Engineer: The target is a DUF2218 domain-containing protein: MMKSTTQIETVEGKRIAKRLLNHWKHKFEVEETEIYSKILMPTATVTLTAQQQHLEVIIENQQDDVERLEQVVIDHLNRMAQQEFAANWTHQE

The starting nanobody, numbered sequentially, is: QVQLQESGGGLVQPGSSLRLSCAASGFTLKDYLMAWVRQAPGKGPEWVSSIMIDIGMIWYATSVKGRFSISRDNPSKTLYLQMNSLRPEDSAVYYCARMIFKPRSLNFQYRGQGTQVTVSS

This is the structural model for those sequences.
Amino acid sequence: MMKSTTQIETVEGKRIAKRLLNHWKHKFEVEETEIYSKILMPTATVTLTAQQQHLEVIIENQQDDVERLEQVVIDHLNRMAQQEFAANWTHQE
Amino acid sequence: QVQLQESGGGLVQPGSSLRLSCAASGFTLKDYLMAWVRQAPGKGPEWVSSIMIDIGMIWYATSVKGRFSISRDNPSKTLYLQMNSLRPEDSAVYYCARMIFKPRSLNFQYRGQGTQVTVSS
């Protein structure tokens, strides 16, 4: 299990997370609360939590494709927001 | 209209390899989460592997990782499952499916008729 975390600078985190959920809900189960949005994949979960000036992204991954999934998530967030974010991932086992 | 047709099953000895094929028609493979699922007699269905072509992601059940390999051929609209180092517990009917992933249930939109794999000494 690898846990990857990044903070994306944006004041529109809630809207961006909602767009990502709507994009992926036809392929994966999603959970949405007042606090977070979560996407459930076969061996990973992606959790997005909107804050005032950041969107927190946490990926919990059971496979060894950590960097690939990180890139997939950032590429999709860039598309949902129509801008290119800088992502600095921190990792915890 | 949507059709999935599996082939390539058979009776083999432990340690053997088989390659299963799934011919798809009526939809574009890259737009959907595709999976292999198997069902042994008297048991519920068990997820084996999934692929989502448009993002290049592949997933395997722990029981088959390192032995099985999922792939596709876009021109022929065909999904494959390469099964190596087969064990008696791999014996099952194998289905190709288009699905929505849910962690505690299998939600098939469509599946084929299945192909029988029997691994026996």
């Amino acid at each position: 299990m690898m846990k990857s975390t990044t903070q994306i600078e944006t004041v529109e985190g809630k809207r961006i997370a909602k767009r990502l959920l709507n994009h992926w809900k036809h392929k994966f189960e999603v959970e949405e609360t007042e606090i977070y949005s979560k996407i459930l994949m076969p061996t990973a979960t992606v959790t997005l939590t909107a804050q005032q000036q950041h969107l927190e992204v946490i990926i919990e991954n059971q496979q060894d494709d950590v960097e690939r999934l990180e890139q997939v998530v950032i590429d999709h967030l860039n598309r949902m927001a129509q801008q290119e974010f800088a992502a600095n991932w921190t990792h915890q086992e | 209209q949507v059709q999935l047709q599996e082939s390539g099953g058979g009776l083999v000895q432990p340690g053997s390899s088989l390659r299963l094929s799934c011919a798809a028609s009526g939809f574009t493979l890259k737009d959907y989460l595709m999976a292999w699922v198997r069902q042994a007699p008297g048991k519920g269905p068990e997820w084996v592997s999934s692929i989502m072509i448009d993002i290049g992601m592949i997933w395997y059940a722990t029981s088959v990782k390192g032995r099985f390999s999922i792939s596709r051929d876009n021109p022929s609209k065909t999904l494959y499952l390469q099964m190596n180092s087969l064990r008696p517990e791999d014996s099952a009917v194998y289905y190709c499916a288009r699905m929505i992933f849910k962690p505690r249930s299998l939600n098939f939109q469509y599946r084929g008729q299945g192909t029988q794999v029997t691994v026996s000494s």

Analyst: Every structure and binding outcome here comes from computation, not from experiment.

Engineer: The binder's Leu33, in CDR1, rests against target Phe28. Assume L33W is introduced. Is binding predicted to drop?

Analyst: Yes, it is, so Leu33 stays. Tryptophan keeps that contact, reaches target Pro42 and hydrogen-bonds to the backbone of target Lys27. However, binder Phe101 loses its backbone bond to Lys27 and binder Ile100 leaves Phe28, suggesting that the ring crowds CDR3.

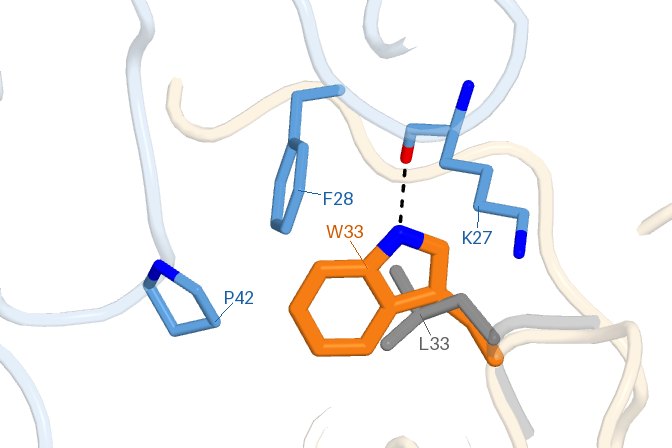
L33W beside target Lys27, Phe28 and Pro42, with the old side chain gray, the new one orange and the target blue. Throughout, dashed lines are the polar contacts of just the one model drawn; the description keeps to bonds found in a majority of the models.

Engineer: Binder Phe101, in CDR3, touches target Phe28, Leu40, Met41 and Pro42, and pairs backbones with Lys27 and Glu29. Would an F101E variant lose grip?

Analyst: No, its predicted grip is about the same, and the edit is not kept. Of those contacts, only the Glu29 bond survives. New contacts elsewhere, including binder Ile55 against Phe28, may compensate.

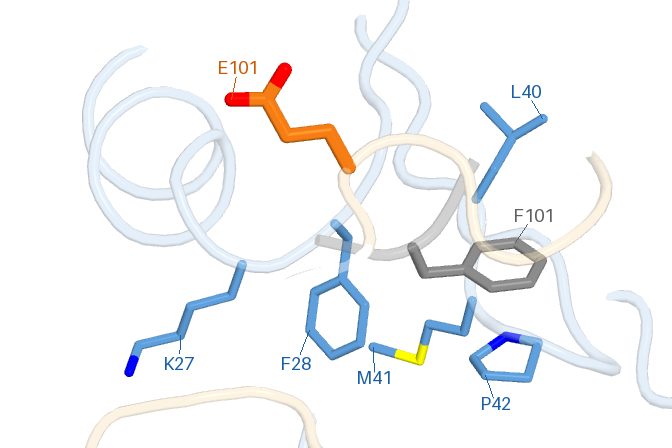
F101E near target Phe28, Leu40, Met41 and Pro42.

Engineer: L33E and M57Y replace the leucine on target Phe28 and the CDR2 methionine on target Arg68, Leu69 and Val72. Which binds more strongly, this variant or the parent sequence?

Analyst: The parent sequence, by prediction. Tyr57 hydrogen-bonds to target Gln63 and Asp65, but Glu33 leaves Phe28 and binder Phe101 loses both backbone bonds. Charge may suit that nonpolar patch poorly, though neither edit is isolated.

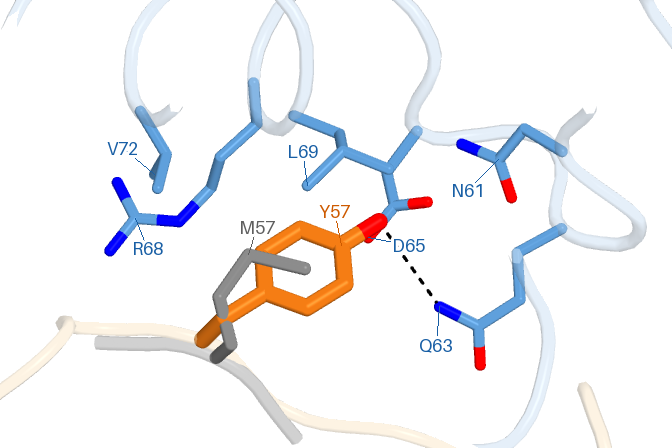
M57Y among target Gln63, Asp65, Arg68 and Leu69.

Engineer: F101W enlarges the ring lying against target Phe28, Leu40, Met41 and Pro42. Is the effect on affinity positive, negative or null?

Analyst: Strongly positive in the prediction, so F101W joins the parent sequence. Tryptophan keeps phenylalanine's contacts and adds a hydrogen bond to the Met41 backbone. Its indole probably covers the patch more fully while supplying a donor that phenylalanine lacks.

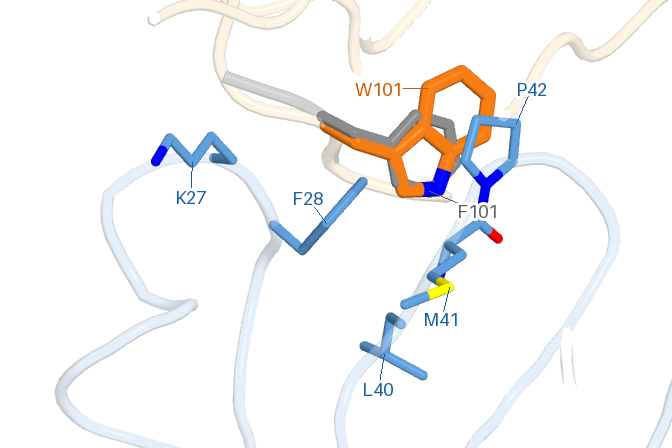
F101W beside target Phe28, Leu40, Met41 and Pro42.

Engineer: Binder Trp59, in CDR2, lies against target Phe28, Met41, Pro42 and Thr43. Does W59M reduce affinity?

Analyst: Yes, predicted affinity falls sharply, and Trp59 stays. Methionine holds only Pro42 and Thr43. A thin, flexible chain apparently cannot span the surface that a ring covers.

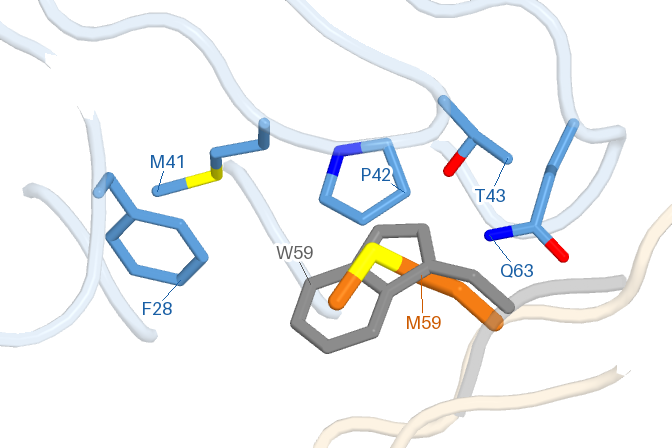
W59M near target Phe28, Met41, Pro42 and Thr43.

Engineer: Binder Gly56, in CDR2, only grazes target Arg68. With G56E, is binding predicted to drop?

Analyst: No, it is predicted to stay roughly level, and Gly56 remains. Glutamate forms a salt bridge with Arg68, but the binder's framework residues Tyr60 and Lys65 lose their links to target Gln63 and Asp64. The gain and losses may cancel.

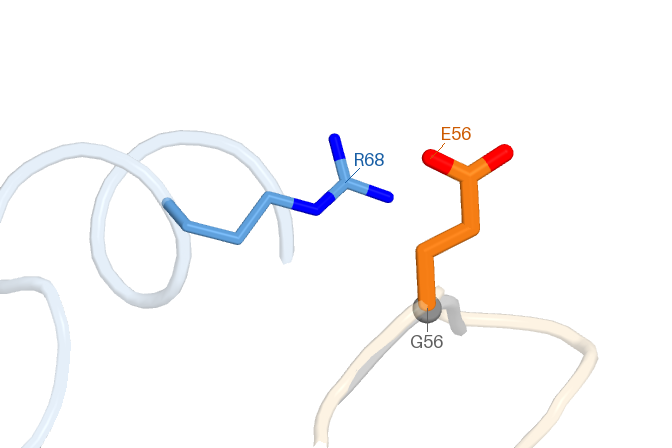
G56E beside target Arg68.

Engineer: Binder Ile55, in CDR2, touches target Val72 and makes a backbone hydrogen bond to Arg68, while binder Trp101 covers the target's Phe28 patch. Would a variant with I55D and W101E lose grip?

Analyst: Yes, its predicted grip loosens greatly, and both edits are dropped. No reliable bound arrangement emerges, so contacts cannot explain the result. Putting two charges against nonpolar surfaces is a plausible cause.

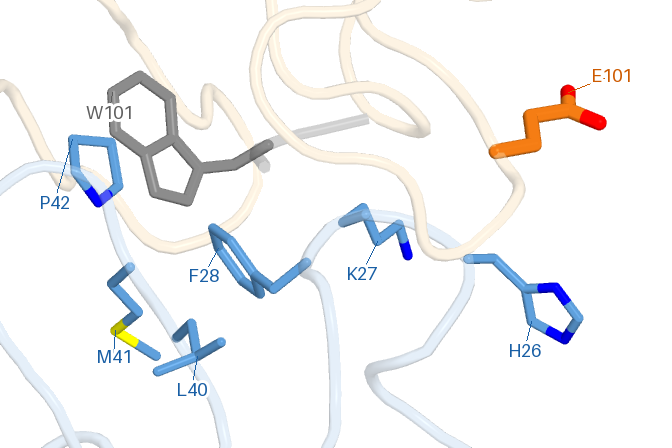
W101E overlaid on the parent sequence's pose, near target Phe28, Met41 and Pro42.

Engineer: S50G removes a CDR2 side chain that skims target Pro42, and W59E replaces the ring spanning target Phe28, Met41, Pro42 and Thr43. How does the pair rank against the parent sequence?

Analyst: The parent sequence is predicted to bind far more strongly. The variant cannot be placed with confidence. Losing the ring is a likely cause, given W59M, but S50G may contribute.

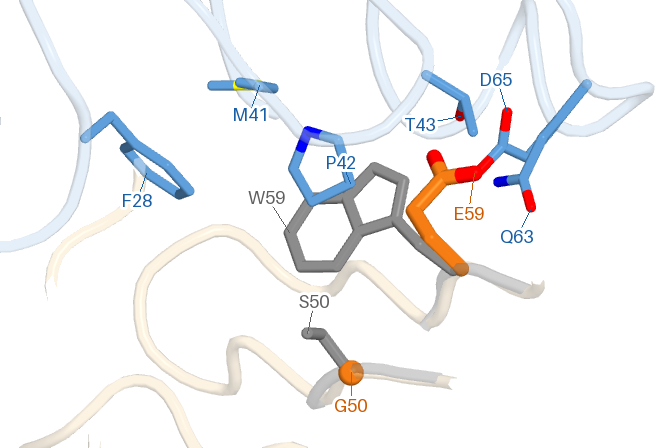
W59E and S50G overlaid on the parent sequence's pose, near target Phe28, Pro42 and Thr43.

Engineer: L33N makes the binder's leucine against target Phe28 polar. Is the effect on affinity positive, negative or null?

Analyst: Strongly negative, as modelled, so Leu33 stays. Asparagine loses Phe28 and merely brushes target Lys27. It is close to leucine in size, so nonpolar character seems to matter here.

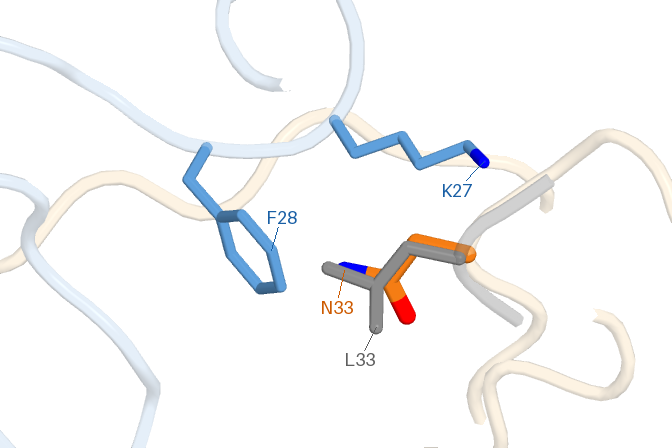
L33N beside target Lys27 and Phe28.

Engineer: W59F puts a smaller ring where the binder meets target Phe28, Met41, Pro42 and Thr43. Does it reduce affinity?

Analyst: No, predicted affinity seems steady, though the parent sequence keeps Trp59. Phenylalanine reaches all four residues, suggesting that this position needs an aromatic face more than tryptophan itself.

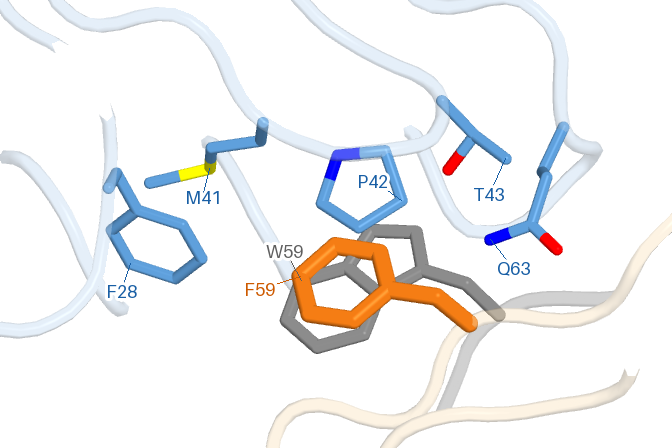
W59F near target Phe28, Met41, Pro42 and Thr43.

Engineer: Binder Asp31, in CDR1, scarcely reaches target Lys27, while binder Met57 lies along target Arg68, Leu69 and Val72. Assume D31Y and M57T are introduced. Is binding predicted to drop?

Analyst: Yes, steeply, and neither is kept. Tyr31 stays marginal, while Thr57 makes only glancing contacts. The short threonine probably cannot cover the target helix, although the two effects are not separated.

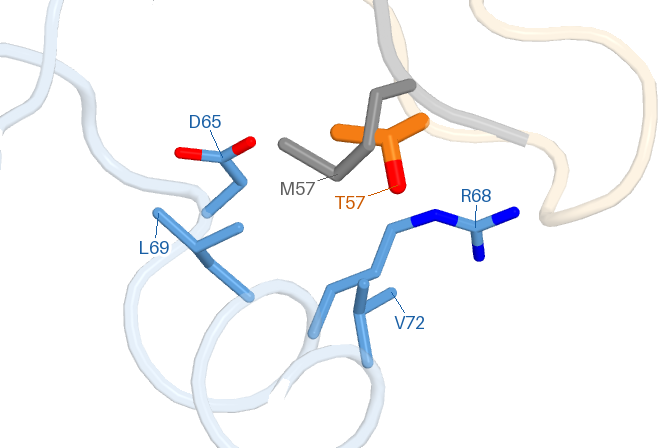
M57T among target Asp65, Arg68, Leu69 and Val72.

Engineer: Binder Trp101 covers the target's Phe28 patch and bonds to the backbones of Lys27, Glu29 and Met41. Would a W101L variant lose grip?

Analyst: Yes, its modelled grip is much looser, so Trp101 stays. Leucine loses the packing and all three bonds, only grazing Glu29. Being hydrophobic is apparently not enough to match tryptophan.

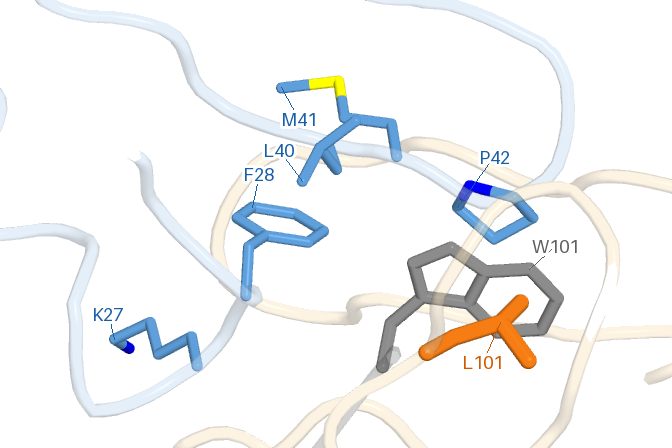
W101L beside target Lys27, Phe28, Met41 and Pro42.

Engineer: L33G removes the binder's leucine side chain from target Phe28. Which binds more strongly, the variant or the parent sequence?

Analyst: The parent sequence, by a wide predicted margin. Glycine makes no lasting target contact, probably leaving a gap beside Phe28.

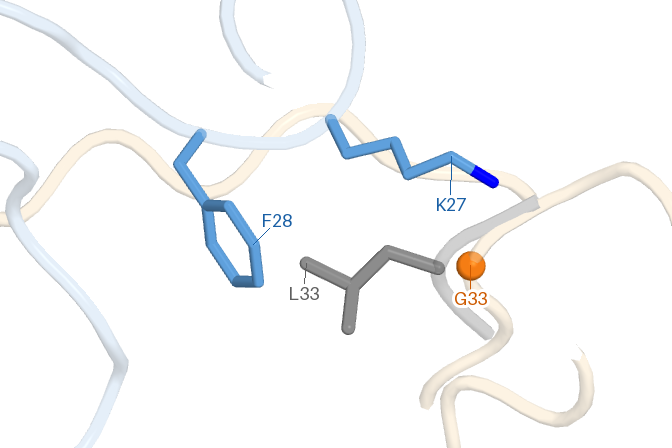
L33G near target Lys27 and Phe28.

Engineer: W101Y swaps the ring that covers the target's Phe28 patch and bonds to Met41. Is the effect on affinity positive, negative or null?

Analyst: Negative in the prediction, so Trp101 remains. Tyrosine preserves the packing and both backbone pairings but lacks the Met41 bond. That bond, or the broader indole, may account for the difference.

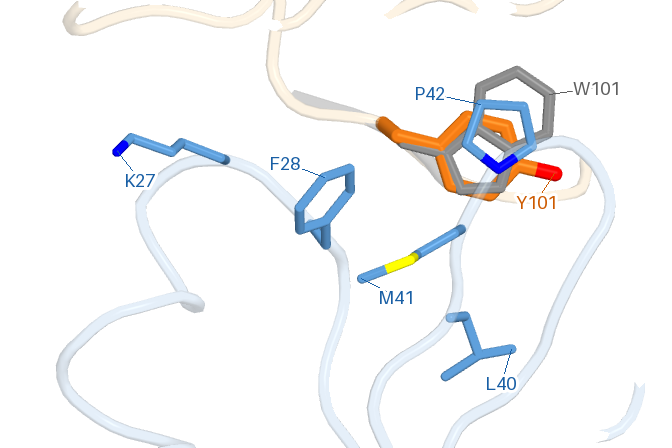
W101Y beside target Phe28, Leu40, Met41 and Pro42.

Engineer: Binder Met99, in CDR3, has only faint contact with target Lys27. Does M99F reduce affinity?

Analyst: Yes, computed affinity decreases, and Met99 stays. Phenylalanine touches Lys27 just as faintly, so the contacts do not explain the loss.

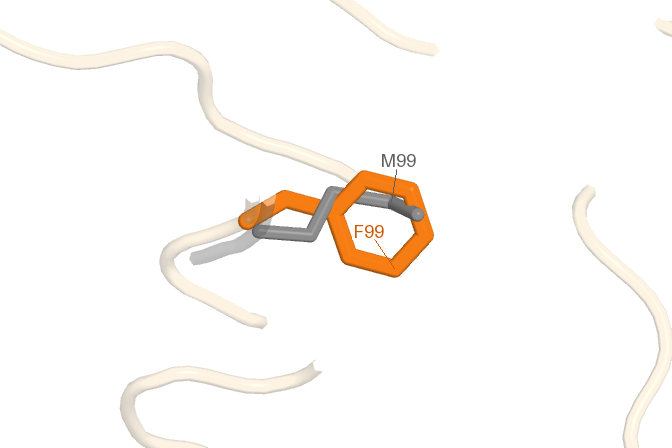
M99F, with no target residue close enough to draw.

Engineer: Binder Ile58, in CDR2, makes a backbone hydrogen bond to target Gln63, and its neighbor Trp59 spans target Phe28, Met41, Pro42 and Thr43. With I58N and W59S, is binding predicted to drop?

Analyst: Yes, by a lot, so both are discarded. Asn58 has no lasting contact, and Ser59 holds only Thr43, with a hydrogen bond. This fits a need for the ring, without isolating it.

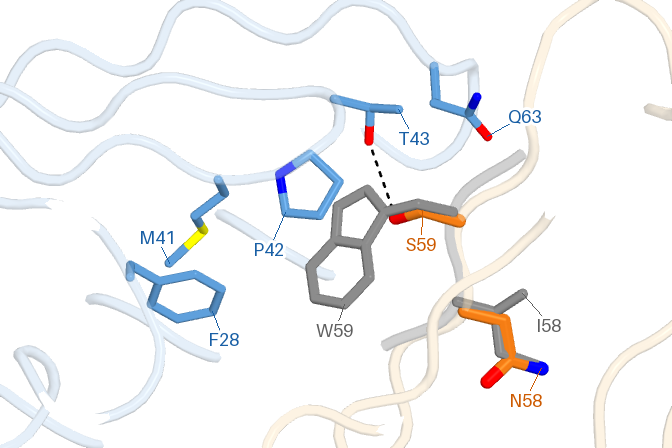
W59S and I58N near target Phe28, Thr43 and Gln63.

Engineer: Binder Met52, in CDR2, leans on target Lys27, and binder Ile58 has that backbone bond to target Gln63. Would a variant with M52D and I58T lose grip?

Analyst: No, its predicted grip tightens, and both edits join the parent sequence. Thr58 keeps the Gln63 bond. Asp52 still lies against Lys27 and takes over the salt bridge from binder Asp54. It may be the better-placed partner for lysine's positive charge, but the gain belongs to the pair.

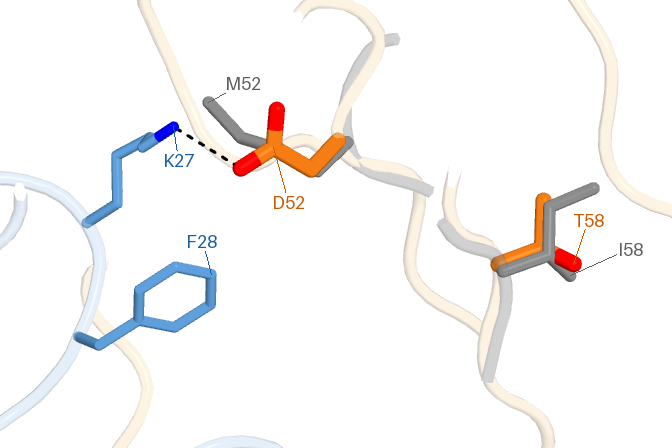
M52D and I58T with target Lys27 and Phe28.

Engineer: Binder Asp54, in CDR2, now only skims target Lys27 and His76, and binder Phe108, in CDR3, has no persistent target contact. How does D54E with F108I rank against the parent sequence?

Analyst: The variant is predicted to bind more strongly, and both edits are kept. Glu54 forms salt bridges with target Lys27 and Arg79 and hydrogen bonds with target His23 and His76, although binder Trp101 leaves target Leu40. Glutamate's extra carbon probably supplies the reach. Ile108 still makes no steady contact, but an indirect contribution is possible.

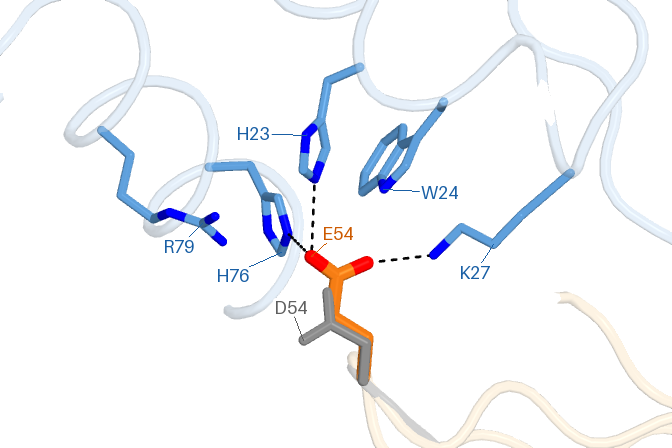
D54E among target His23, Lys27, His76 and Arg79.

Engineer: Which design is best overall?

Analyst: The one carrying M52D, D54E, I58T, F101W and F108I. Its interface is modelled with confidence, and its predicted binding is far better than the starting nanobody's: QVQLQESGGGLVQPGSSLRLSCAASGFTLKDYLMAWVRQAPGKGPEWVSSIDIEIGMTWYATSVKGRFSISRDNPSKTLYLQMNSLRPEDSAVYYCARMIWKPRSLNIQYRGQGTQVTVSS

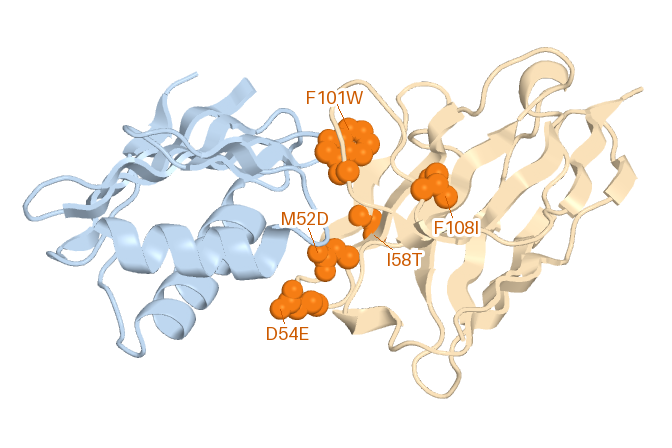
The final complex, with the target pale blue, the binder pale orange and the side chains that differ from the start as orange spheres.

Engineer: What does this target want from a binder?

Analyst: The predictions favor nonpolar cover over target Phe28, Met41 and Pro42. On the binder, that means tryptophan at 101, with its backbone paired to target Lys27 and Glu29, tryptophan or phenylalanine at 59, and leucine at 33. Paired edits also support aspartate at 52 and glutamate at 54 facing the basic patch around target Lys27, and methionine at 57 against target Leu69.

They disfavor losing the ring at binder position 59, replacing Trp101, putting a bulky, polar or tiny residue at 33, and putting phenylalanine at 99. A new hydrogen bond or salt bridge need not improve predicted binding when existing contacts are lost along the way.